# An antibody Fv at the helices, strands and loops of YgiN

The surface covered by this binder joins a helical stretch, several neighbouring strands and a loop near the C-terminus of the target, the quinol monooxygenase YgiN from Variovorax. The binder is an antibody Fv.

Target sequence: MKRMIRYRLKADCVAENERLAAAVYEELRRVRPAGLRYATFRLDDGVSFVHLVSYEENTATDTLTSLASFKAFTAGVRDRCEDPPVTTELKEIGSYGFFDR

Starting design: VH: EVQLQESGPSLVKPSQTLSLTCSVTGDSITIDFWSWIRKFPGNKLEYMGYISYSGRTAYHPSLKSRISITRDTSKNQYYLQLNSVTTEDTATYYCASLTSGVWGAGTTVTVSS VL: DIVLTQSPATLSVTPGDSVSLSCRASQSLVWELHWYQQKSHESPRLLIKYIDQLESGIPSRFSGSGSGTDFTLSINSVETEDFGMYFCQQGLTRLPTFGGGTKLEIK

The predicted pose of the binder on its target:
């Protein structure tokens, strides 16, 4: 399963969103869950964000959402947005250096 | 505590425009997304659209040709306008903040001759 | 369009029973699955946000779980005040959509 999530923040919420996202990556580095791949990008407009999420086959799909830091991130995400999150399903056509298949 | 209250006519004739007002108290409408949602007879819910804190709108594709959502920040109100109604538009109409999970009490609108 | 399919359509129980209500999405969801309760003549009440986050003021007998396409609202020891309609809502994948609902009624 591979998804892209894209949203646009209120300009004064960018620093808070990045702080909350950084906490997720701190927890991910400590917990090191198997089968999850996750990346977060800020676009060049300075306010739009893209998350990529991938679960390998037979990976528990609650791996990310069960993290305390991820729950803290999601709790206020809509309040931080000017354009709310949109999730798009991705079909992998190829990967190099990302998904290591 | 945020509260929402719908107001408008309970009866509208076919081909007319349905106009509803949502009055928001407890928070400024400039801090959230404000939605219109309707519940048809038989308990089917349909998301109609929203107006954002900055005034951007998005509408359900099936309604896009006849729906308009607007606001008046000085009155802390936002509005639904649905043109060219038919009997199929008979429903209970709610204003809501889906971000906070707070809905108005709903207003039932019957479209009938 | 994400279709949410709730089952069963009606669930008849005795107060004190524990129950599970199902919501299945036509596409995998990441985090934006929410649960509402609506009693007769009342507005919908948010119970659970983001799959399993209990809304403030909601009794702890309510819980949410699930991932991917399969989500569950659980009620541990149903009370008489819990009878009514329950529906799930997916977030803003394009626009929000709602499930058809499950009616929880006394047996």

All structures here are predicted, and every outcome is computed from them rather than measured. Numbering runs sequentially along each chain, without an antibody scheme. Binder residues are marked heavy-chain or light-chain, and unmarked residues belong to the target. Each step modifies the incumbent, the best design so far, and is compared with it.

## The CDR loops against R78, T87 and R3

Step 1 makes the replacements heavy-chain T99N and light-chain L92M, one in each CDR3. The starting design has no reliable placement on the target, so neither old residue has known contacts. Predicted binding is greatly improved, and this becomes the incumbent. Heavy-chain N99 rests against R78, while light-chain M92 lies on I5 and T87 and hydrogen-bonds to T87 backbone to backbone. A flexible methionine may suit this strand surface, but either replacement could be responsible.

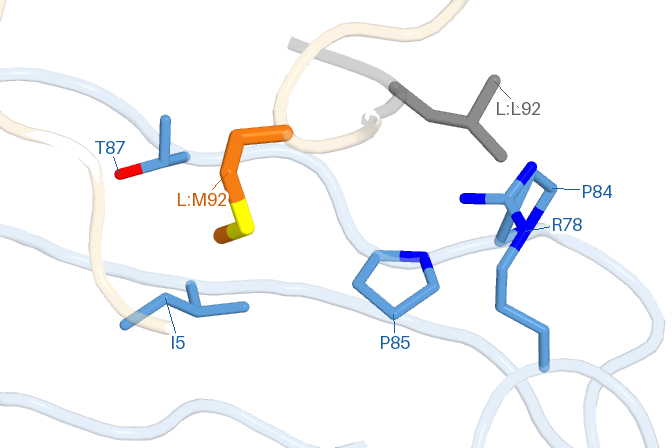
Light-chain L92M near I5 and T87, with the old side chain gray, the new one orange and target residues blue, as in all the close-ups. These views use one predicted model apiece and draw its polar contacts as dashes; the text follows the consensus of the predictions, so the two can differ.

Step 2 combines heavy-chain Y53R with light-chain V30D and W31Y. The tyrosine touches K10 and E82, the valine R3, I5 and V53, and the tryptophan I5, F70, F73, T74 and P85. The set likely makes a far tighter binder, and it is carried forward. Heavy-chain R53 forms a salt bridge with D79 and hydrogen-bonds to the backbone of R78 and C81, despite the nearby positive K10. Light-chain D30 pairs with R3, and light-chain Y31 lies on T65, F70 and T74. Better charge matching on both chains is a plausible reason.

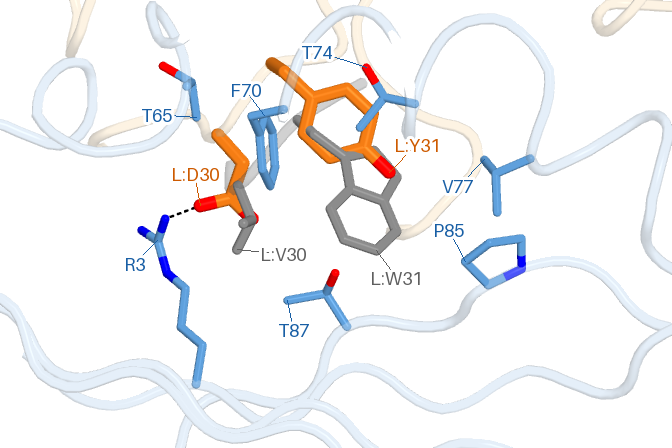
Light-chain W31Y and V30D near R3, T65, F70 and T74.

Step 3 tries heavy-chain S52H and R53D with light-chain E32I and Q53M. The serine hydrogen-bonds to D83, the arginine grips the stretch from R78 to E82, the glutamate pairs with R78, and the glutamine grazes K71 and A75. This is probably a much worse binder. The model no longer places it with confidence. Removing salt bridges and putting an aspartate near acidic D79 and E82 could both contribute.

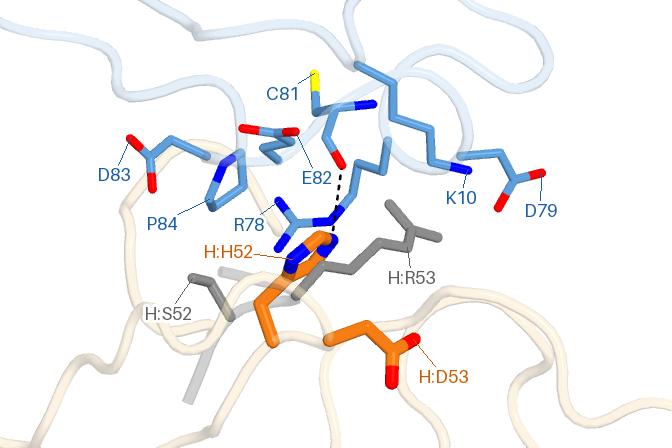
Heavy-chain R53D and S52H near D79, E82 and D83.

Step 4 tests light-chain D30E and G91D. The aspartate pairs with R3, and the glycine has no lasting contact. The predicted result is a wash, so the incumbent stays. The longer light-chain E30 keeps R3 and also reaches Y55. Light-chain D91 forms a salt bridge with R78 as light-chain E32 loses its own, so one acid may simply be standing in for another.

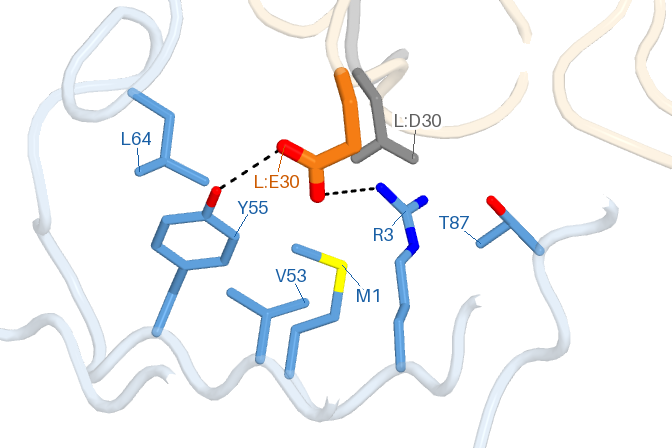
Light-chain D30E near R3, V53 and Y55.

## The loop from C81 to P85

Step 5 pairs heavy-chain F33M with light-chain Y31T. The phenylalanine lies against R78, C81, E82 and P84, and the tyrosine against T65, F70 and T74. Their expected effect is to weaken binding greatly. Heavy-chain M33 keeps only P84, light-chain T31 loses T74, and heavy-chain R53 gives up its salt bridge to D79. A flat ring may support this loop better than a flexible chain, though the threonine could share the blame.

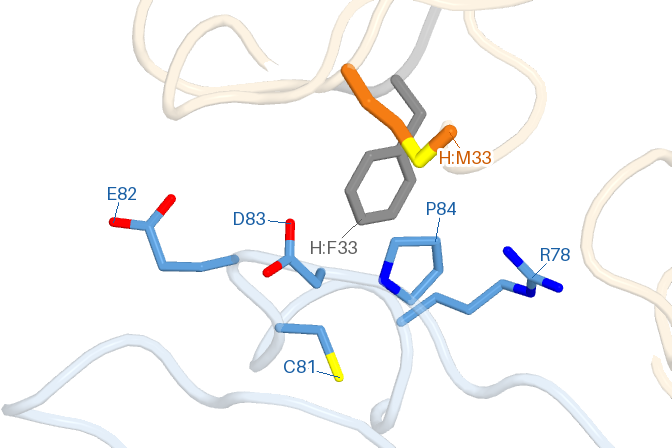
Heavy-chain F33M near R78, C81, E82 and P84.

Step 6 brings heavy-chain F33Y and light-chain Y31W, E32D and R94F. The two old rings sit as just described, the glutamate pairs with R78, and the arginine touches T87 and pairs with E89 close to R3. Modelled binding is severely impaired. Heavy-chain Y33 hydrogen-bonds to the C81 backbone but leaves R78 and E82. Light-chain W31 trades T65 for V77, light-chain D32 keeps R78, and light-chain F94 only brushes V86. Light-chain T93 also loses its backbone bond to T87, so the added bulk may disturb both chains.

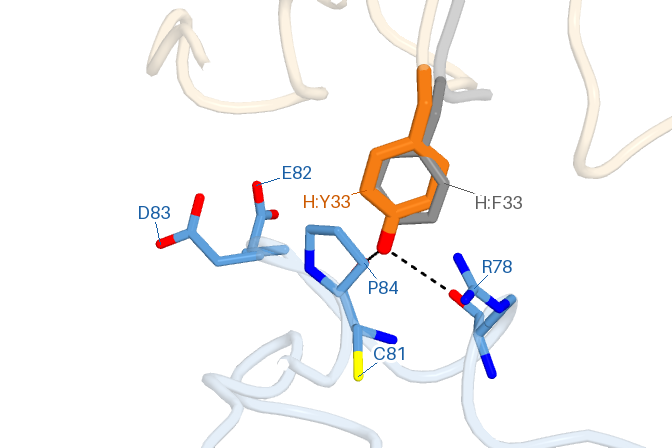
Heavy-chain F33Y near C81, D83 and P84.

Step 7 makes heavy-chain F33W and light-chain T93I. The phenylalanine lies along the loop, while the threonine touches P85 and hydrogen-bonds to T87 through side chain and backbone. The pair likely gives a looser binder. Heavy-chain W33 keeps R78 and P84 but loses C81 and E82. Light-chain I93 touches T87 without those hydrogen bonds. A larger ring evidently does not guarantee broader contact, although either replacement could explain the decline.

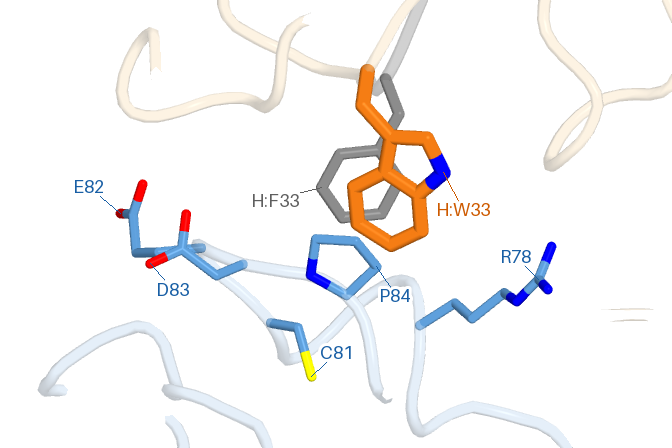
Heavy-chain F33W near R78, E82 and P84.

Step 8 combines heavy-chain R53I and R56Y with light-chain T93S. Heavy-chain R53 engages K10, R78, D79, C81 and E82, heavy-chain R56 skims D83, and the threonine holds P85 and T87. The variant probably binds far less well. Heavy-chain I53 retains only E82, heavy-chain Y56 still skims D83, and light-chain S93 has no persistent contact. Isoleucine cannot supply arginine's charge or side-chain hydrogen bonds, which plausibly adds to the loss at the strand.

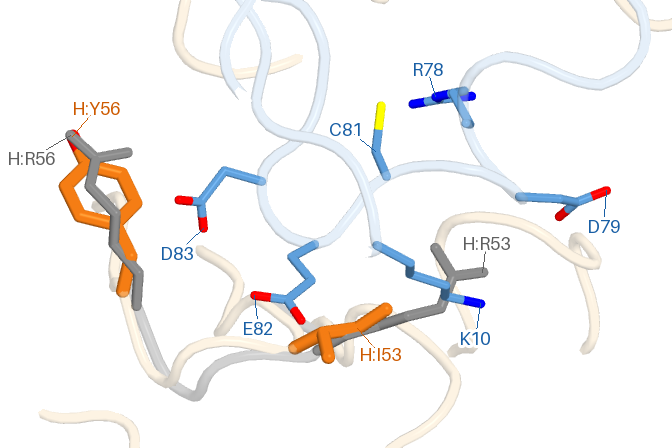
Heavy-chain R53I and R56Y near D79, E82 and D83.

Step 9 replaces three serines through heavy-chain S52D and S54Y and light-chain S28P. Both heavy-chain serines hydrogen-bond to D83, and the light-chain serine bonds to R3 through its backbone. The prediction is a large impairment, with no dependable docking arrangement. Aspartate may repel D83, tyrosine may crowd it, and proline restricts the backbone, but these effects cannot be separated.

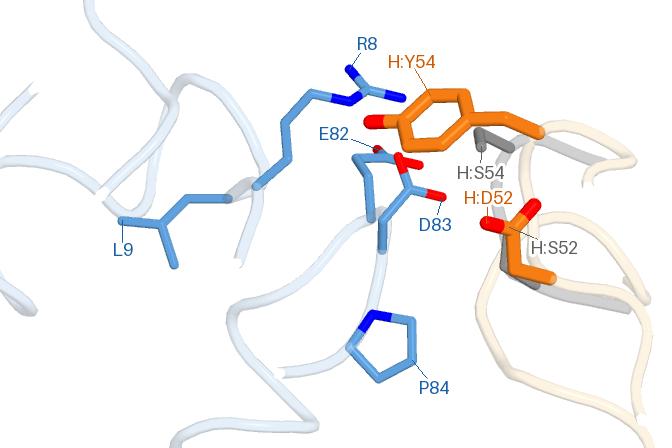
Heavy-chain S54Y and S52D near R8, E82 and D83, with the variant laid onto the earlier design's pose.

## The light chain across the helices and strands

Step 10 makes light-chain D30E, Y31N, G91D and R94D. The aspartate pairs with R3, the tyrosine covers T65, F70 and T74, the glycine is free, and the arginine touches T87 and pairs with E89 near R3. Together they are predicted to strengthen binding, and the variant becomes the incumbent. Light-chain E30 and D91 repeat their contacts from step 4. Light-chain N31 hydrogen-bonds to T74, light-chain Y50 now engages T74 too, and light-chain D94 rests on V86. Since the step 4 pair was neutral alone, the gain seems to need one or both additions, perhaps through polar bonding to the helix or less positive charge near R3.

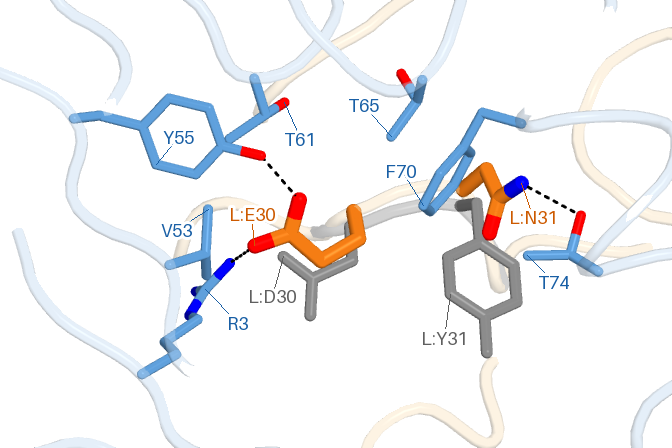
Light-chain D30E and Y31N near R3, Y55, T65 and T74.

Step 11 tries heavy-chain R56P with light-chain Y50A and D94S. The arginine grazes D83, the tyrosine lies on T74 and A75 and bonds to the T74 backbone, and the aspartate touches V86. Predicted binding is preserved, and the incumbent stands. Heavy-chain P56 still grazes D83, light-chain S94 keeps V86, and light-chain A50 loses touch with the helix. These side chains seem dispensable, though new light-chain hydrogen bonds to R3 and T61 may compensate.

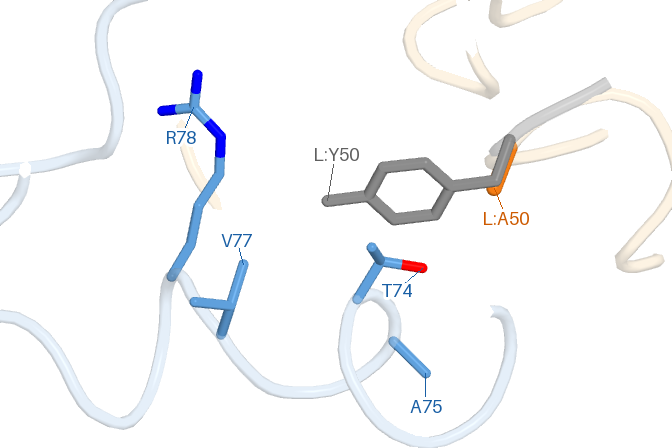
Light-chain Y50A near T74 and A75.

Step 12 joins heavy-chain R56S to light-chain E30I, M92L and P96Y. The arginine skims D83, the glutamate binds R3 and Y55, the methionine lies on R3 and T87, and the proline has no regular partner. The binder is likely neither tighter nor looser, so nothing is kept. Heavy-chain S56 hydrogen-bonds to D83 and light-chain Y96 to R78. Light-chain I30 turns to F70, and light-chain L92 keeps the backbone bond to T87. The new contacts may offset those lost at R3 and Y55.

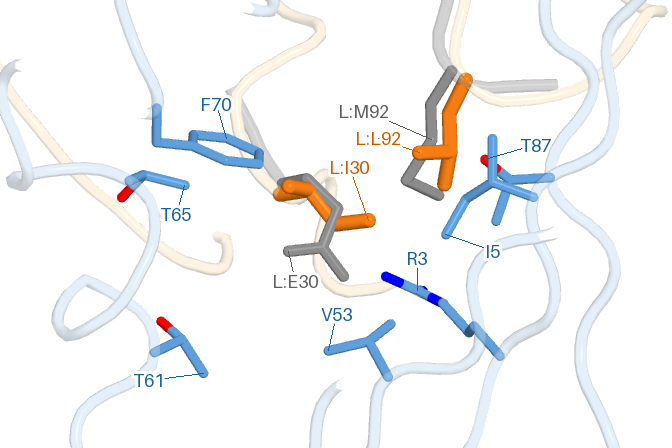
Light-chain E30I and M92L near R3, F70 and T87.

Step 13 applies heavy-chain R56P and light-chain L29Y, D91E and D94W. The arginine grazes D83, the leucine's backbone bonds to T61, and the aspartates contact R78 and V86 respectively. This is probably a far poorer binder. Its position on the target becomes uncertain, leaving no contacts to explain the result. The proline was tolerated in step 11, which points tentatively to the larger light-chain side chains.

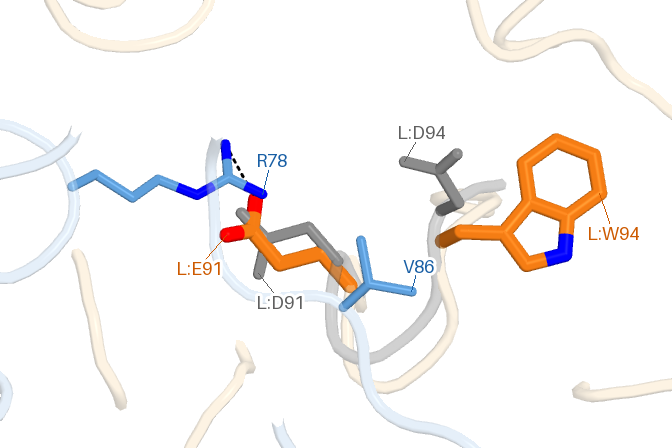
Light-chain D91E and D94W near R78 and V86.

## The R3 patch and the heavy-chain loop contacts

Step 14 combines heavy-chain F33P, S52Y and S54R with light-chain E30T. The phenylalanine spans R78 and C81 through P84, both serines bond to D83, and the glutamate holds R3 and Y55. A large impairment is probable. Heavy-chain P33 loses contact, heavy-chain Y52 lies on E82 and P84, and heavy-chain R54 pairs with D83 but approaches positive R8. Light-chain T30 only brushes R3, T61 and T65. Given the tolerance at light-chain position 30 in step 12, disruption at the loop seems the likelier cause.

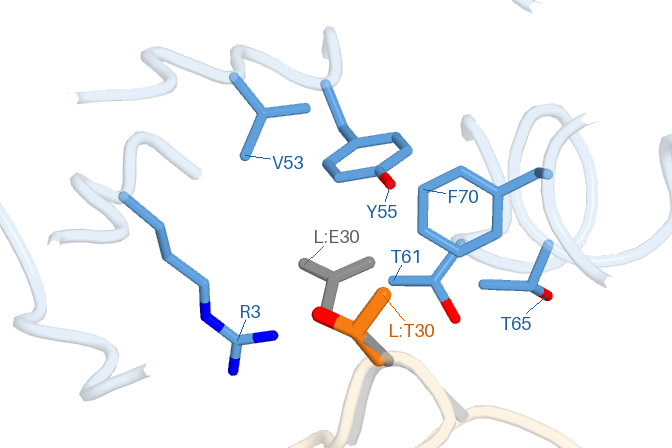
Light-chain E30T near R3, Y55, T61 and T65.

Step 15 pairs heavy-chain R53N with light-chain E30Y. The arginine reaches K10, D79, E82 and the backbone of R78 and C81, while the glutamate binds R3 and Y55. The computed effect is to weaken binding. Heavy-chain N53 touches only E82, and light-chain Y30 lies on R3, V53 and F70. Asparagine is polar but probably too short to stand in for arginine, although the tyrosine may also cost something.

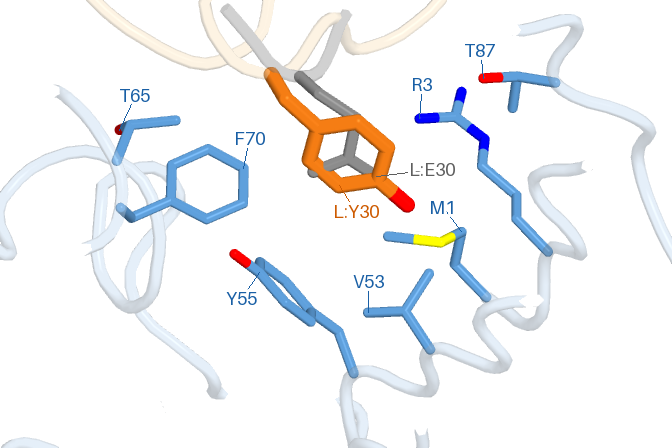
Light-chain E30Y near R3, V53 and F70.

Step 16 tests light-chain S28T and D91N. The serine touches M1 and bonds to R3 through its backbone, and the aspartate pairs with R78. Binding is expected to be preserved, leaving the incumbent in place. Light-chain T28 adds a side-chain hydrogen bond to R3. Light-chain N91 keeps the backbone bond to R78, and light-chain E32 resumes the salt bridge. As in step 4, R78 seems to accept either acid.

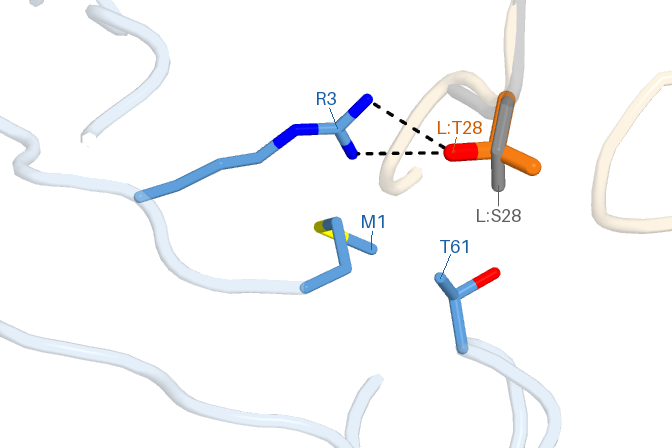
Light-chain S28T near M1 and R3.

Step 17 makes heavy-chain I29V and S52T with light-chain E30L and M92L. The isoleucine has no stable target contact, the serine bonds to D83, the glutamate holds R3 and Y55, and the methionine lies on R3 and T87. The set likely leaves the binder no tighter or looser, and it is not kept. Heavy-chain V29 stays clear of the target, while heavy-chain T52 preserves the hydrogen bond and touches P84. Light-chain L30 makes only glancing contacts, and light-chain L92 retains T87. Keeping the hydroxyl and the backbone pairing may be enough here.

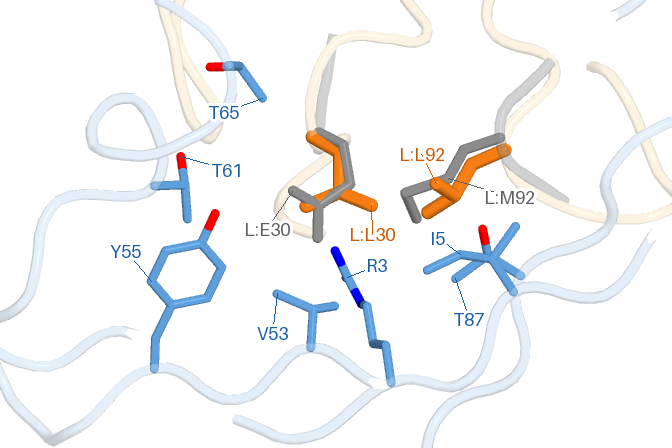
Light-chain E30L and M92L near R3, Y55 and T87.

## Around R78

Step 18 pairs heavy-chain I29V with light-chain P96Y. Neither old residue contacts the target consistently. This is probably a better binder, and it becomes the incumbent. Heavy-chain V29 remains out of contact, while light-chain Y96 hydrogen-bonds to R78. That bond is the visible explanation, and here it comes without the losses at R3 and Y55 seen in step 12. An indirect effect of the valine cannot be excluded.

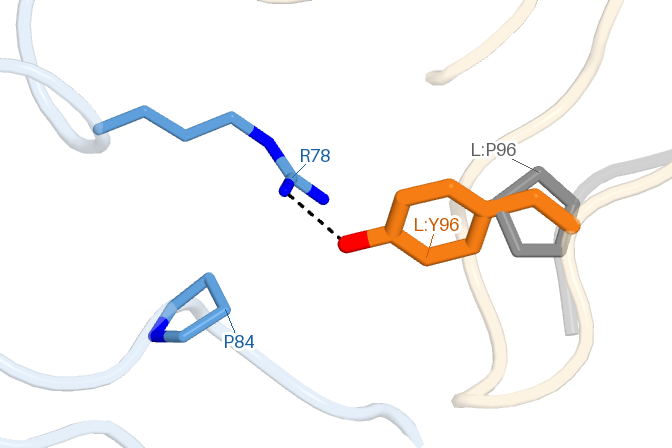
Light-chain P96Y near R78 and P84.

## The whole interface

The step 18 design is the best overall, with a confidently modelled interface and far better predicted binding than the start. It carries heavy-chain I29V, Y53R and T99N, and light-chain V30E, W31N, G91D, L92M, R94D and P96Y.

Final design: VH: EVQLQESGPSLVKPSQTLSLTCSVTGDSVTIDFWSWIRKFPGNKLEYMGYISRSGRTAYHPSLKSRISITRDTSKNQYYLQLNSVTTEDTATYYCASLNSGVWGAGTTVTVSS VL: DIVLTQSPATLSVTPGDSVSLSCRASQSLENELHWYQQKSHESPRLLIKYIDQLESGIPSRFSGSGSGTDFTLSINSVETEDFGMYFCQQDMTDLYTFGGGTKLEIK

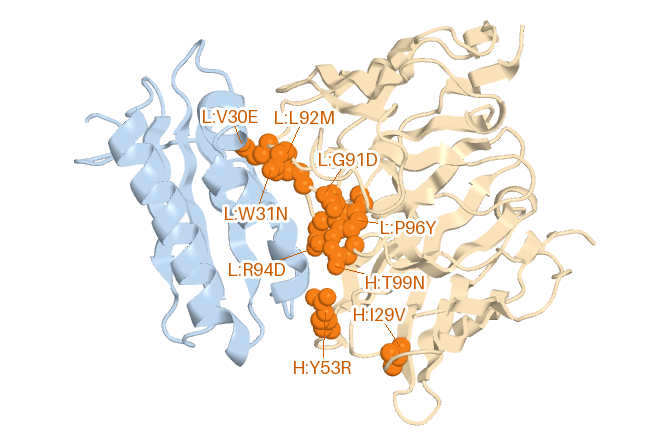
The whole final complex, with the target pale blue, the binder pale orange and side chains that differ from the start as orange spheres.

Most replacements came in groups, so preferences at single positions are inferences. From R78 to P84, the predictions favor phenylalanine at heavy-chain 33, a long, positive arginine at heavy-chain 53, and small hydroxyl residues at heavy-chain 52 and 54 facing D83. Asparagine at heavy-chain 99 adds a hydrogen bond to D79. For R78 itself, they favor a nearby acid at light-chain 91 or 32, together with tyrosine at light-chain 96.

Along the strands and helices, they favor methionine or leucine at light-chain 92, pairing with the T87 backbone, and retaining threonine at light-chain 93. The best design has asparagine at light-chain 31 against T74, a small residue at light-chain 94, and glutamate at light-chain 30 against R3, though aliphatic residues there were tolerated in combination. Heavy-chain 56 and light-chain 50 also appear permissive.

The predictions argue against replacing heavy-chain F33 or R53, putting bulk or negative charge against D83, and placing large aromatics at light-chain 29 or 94.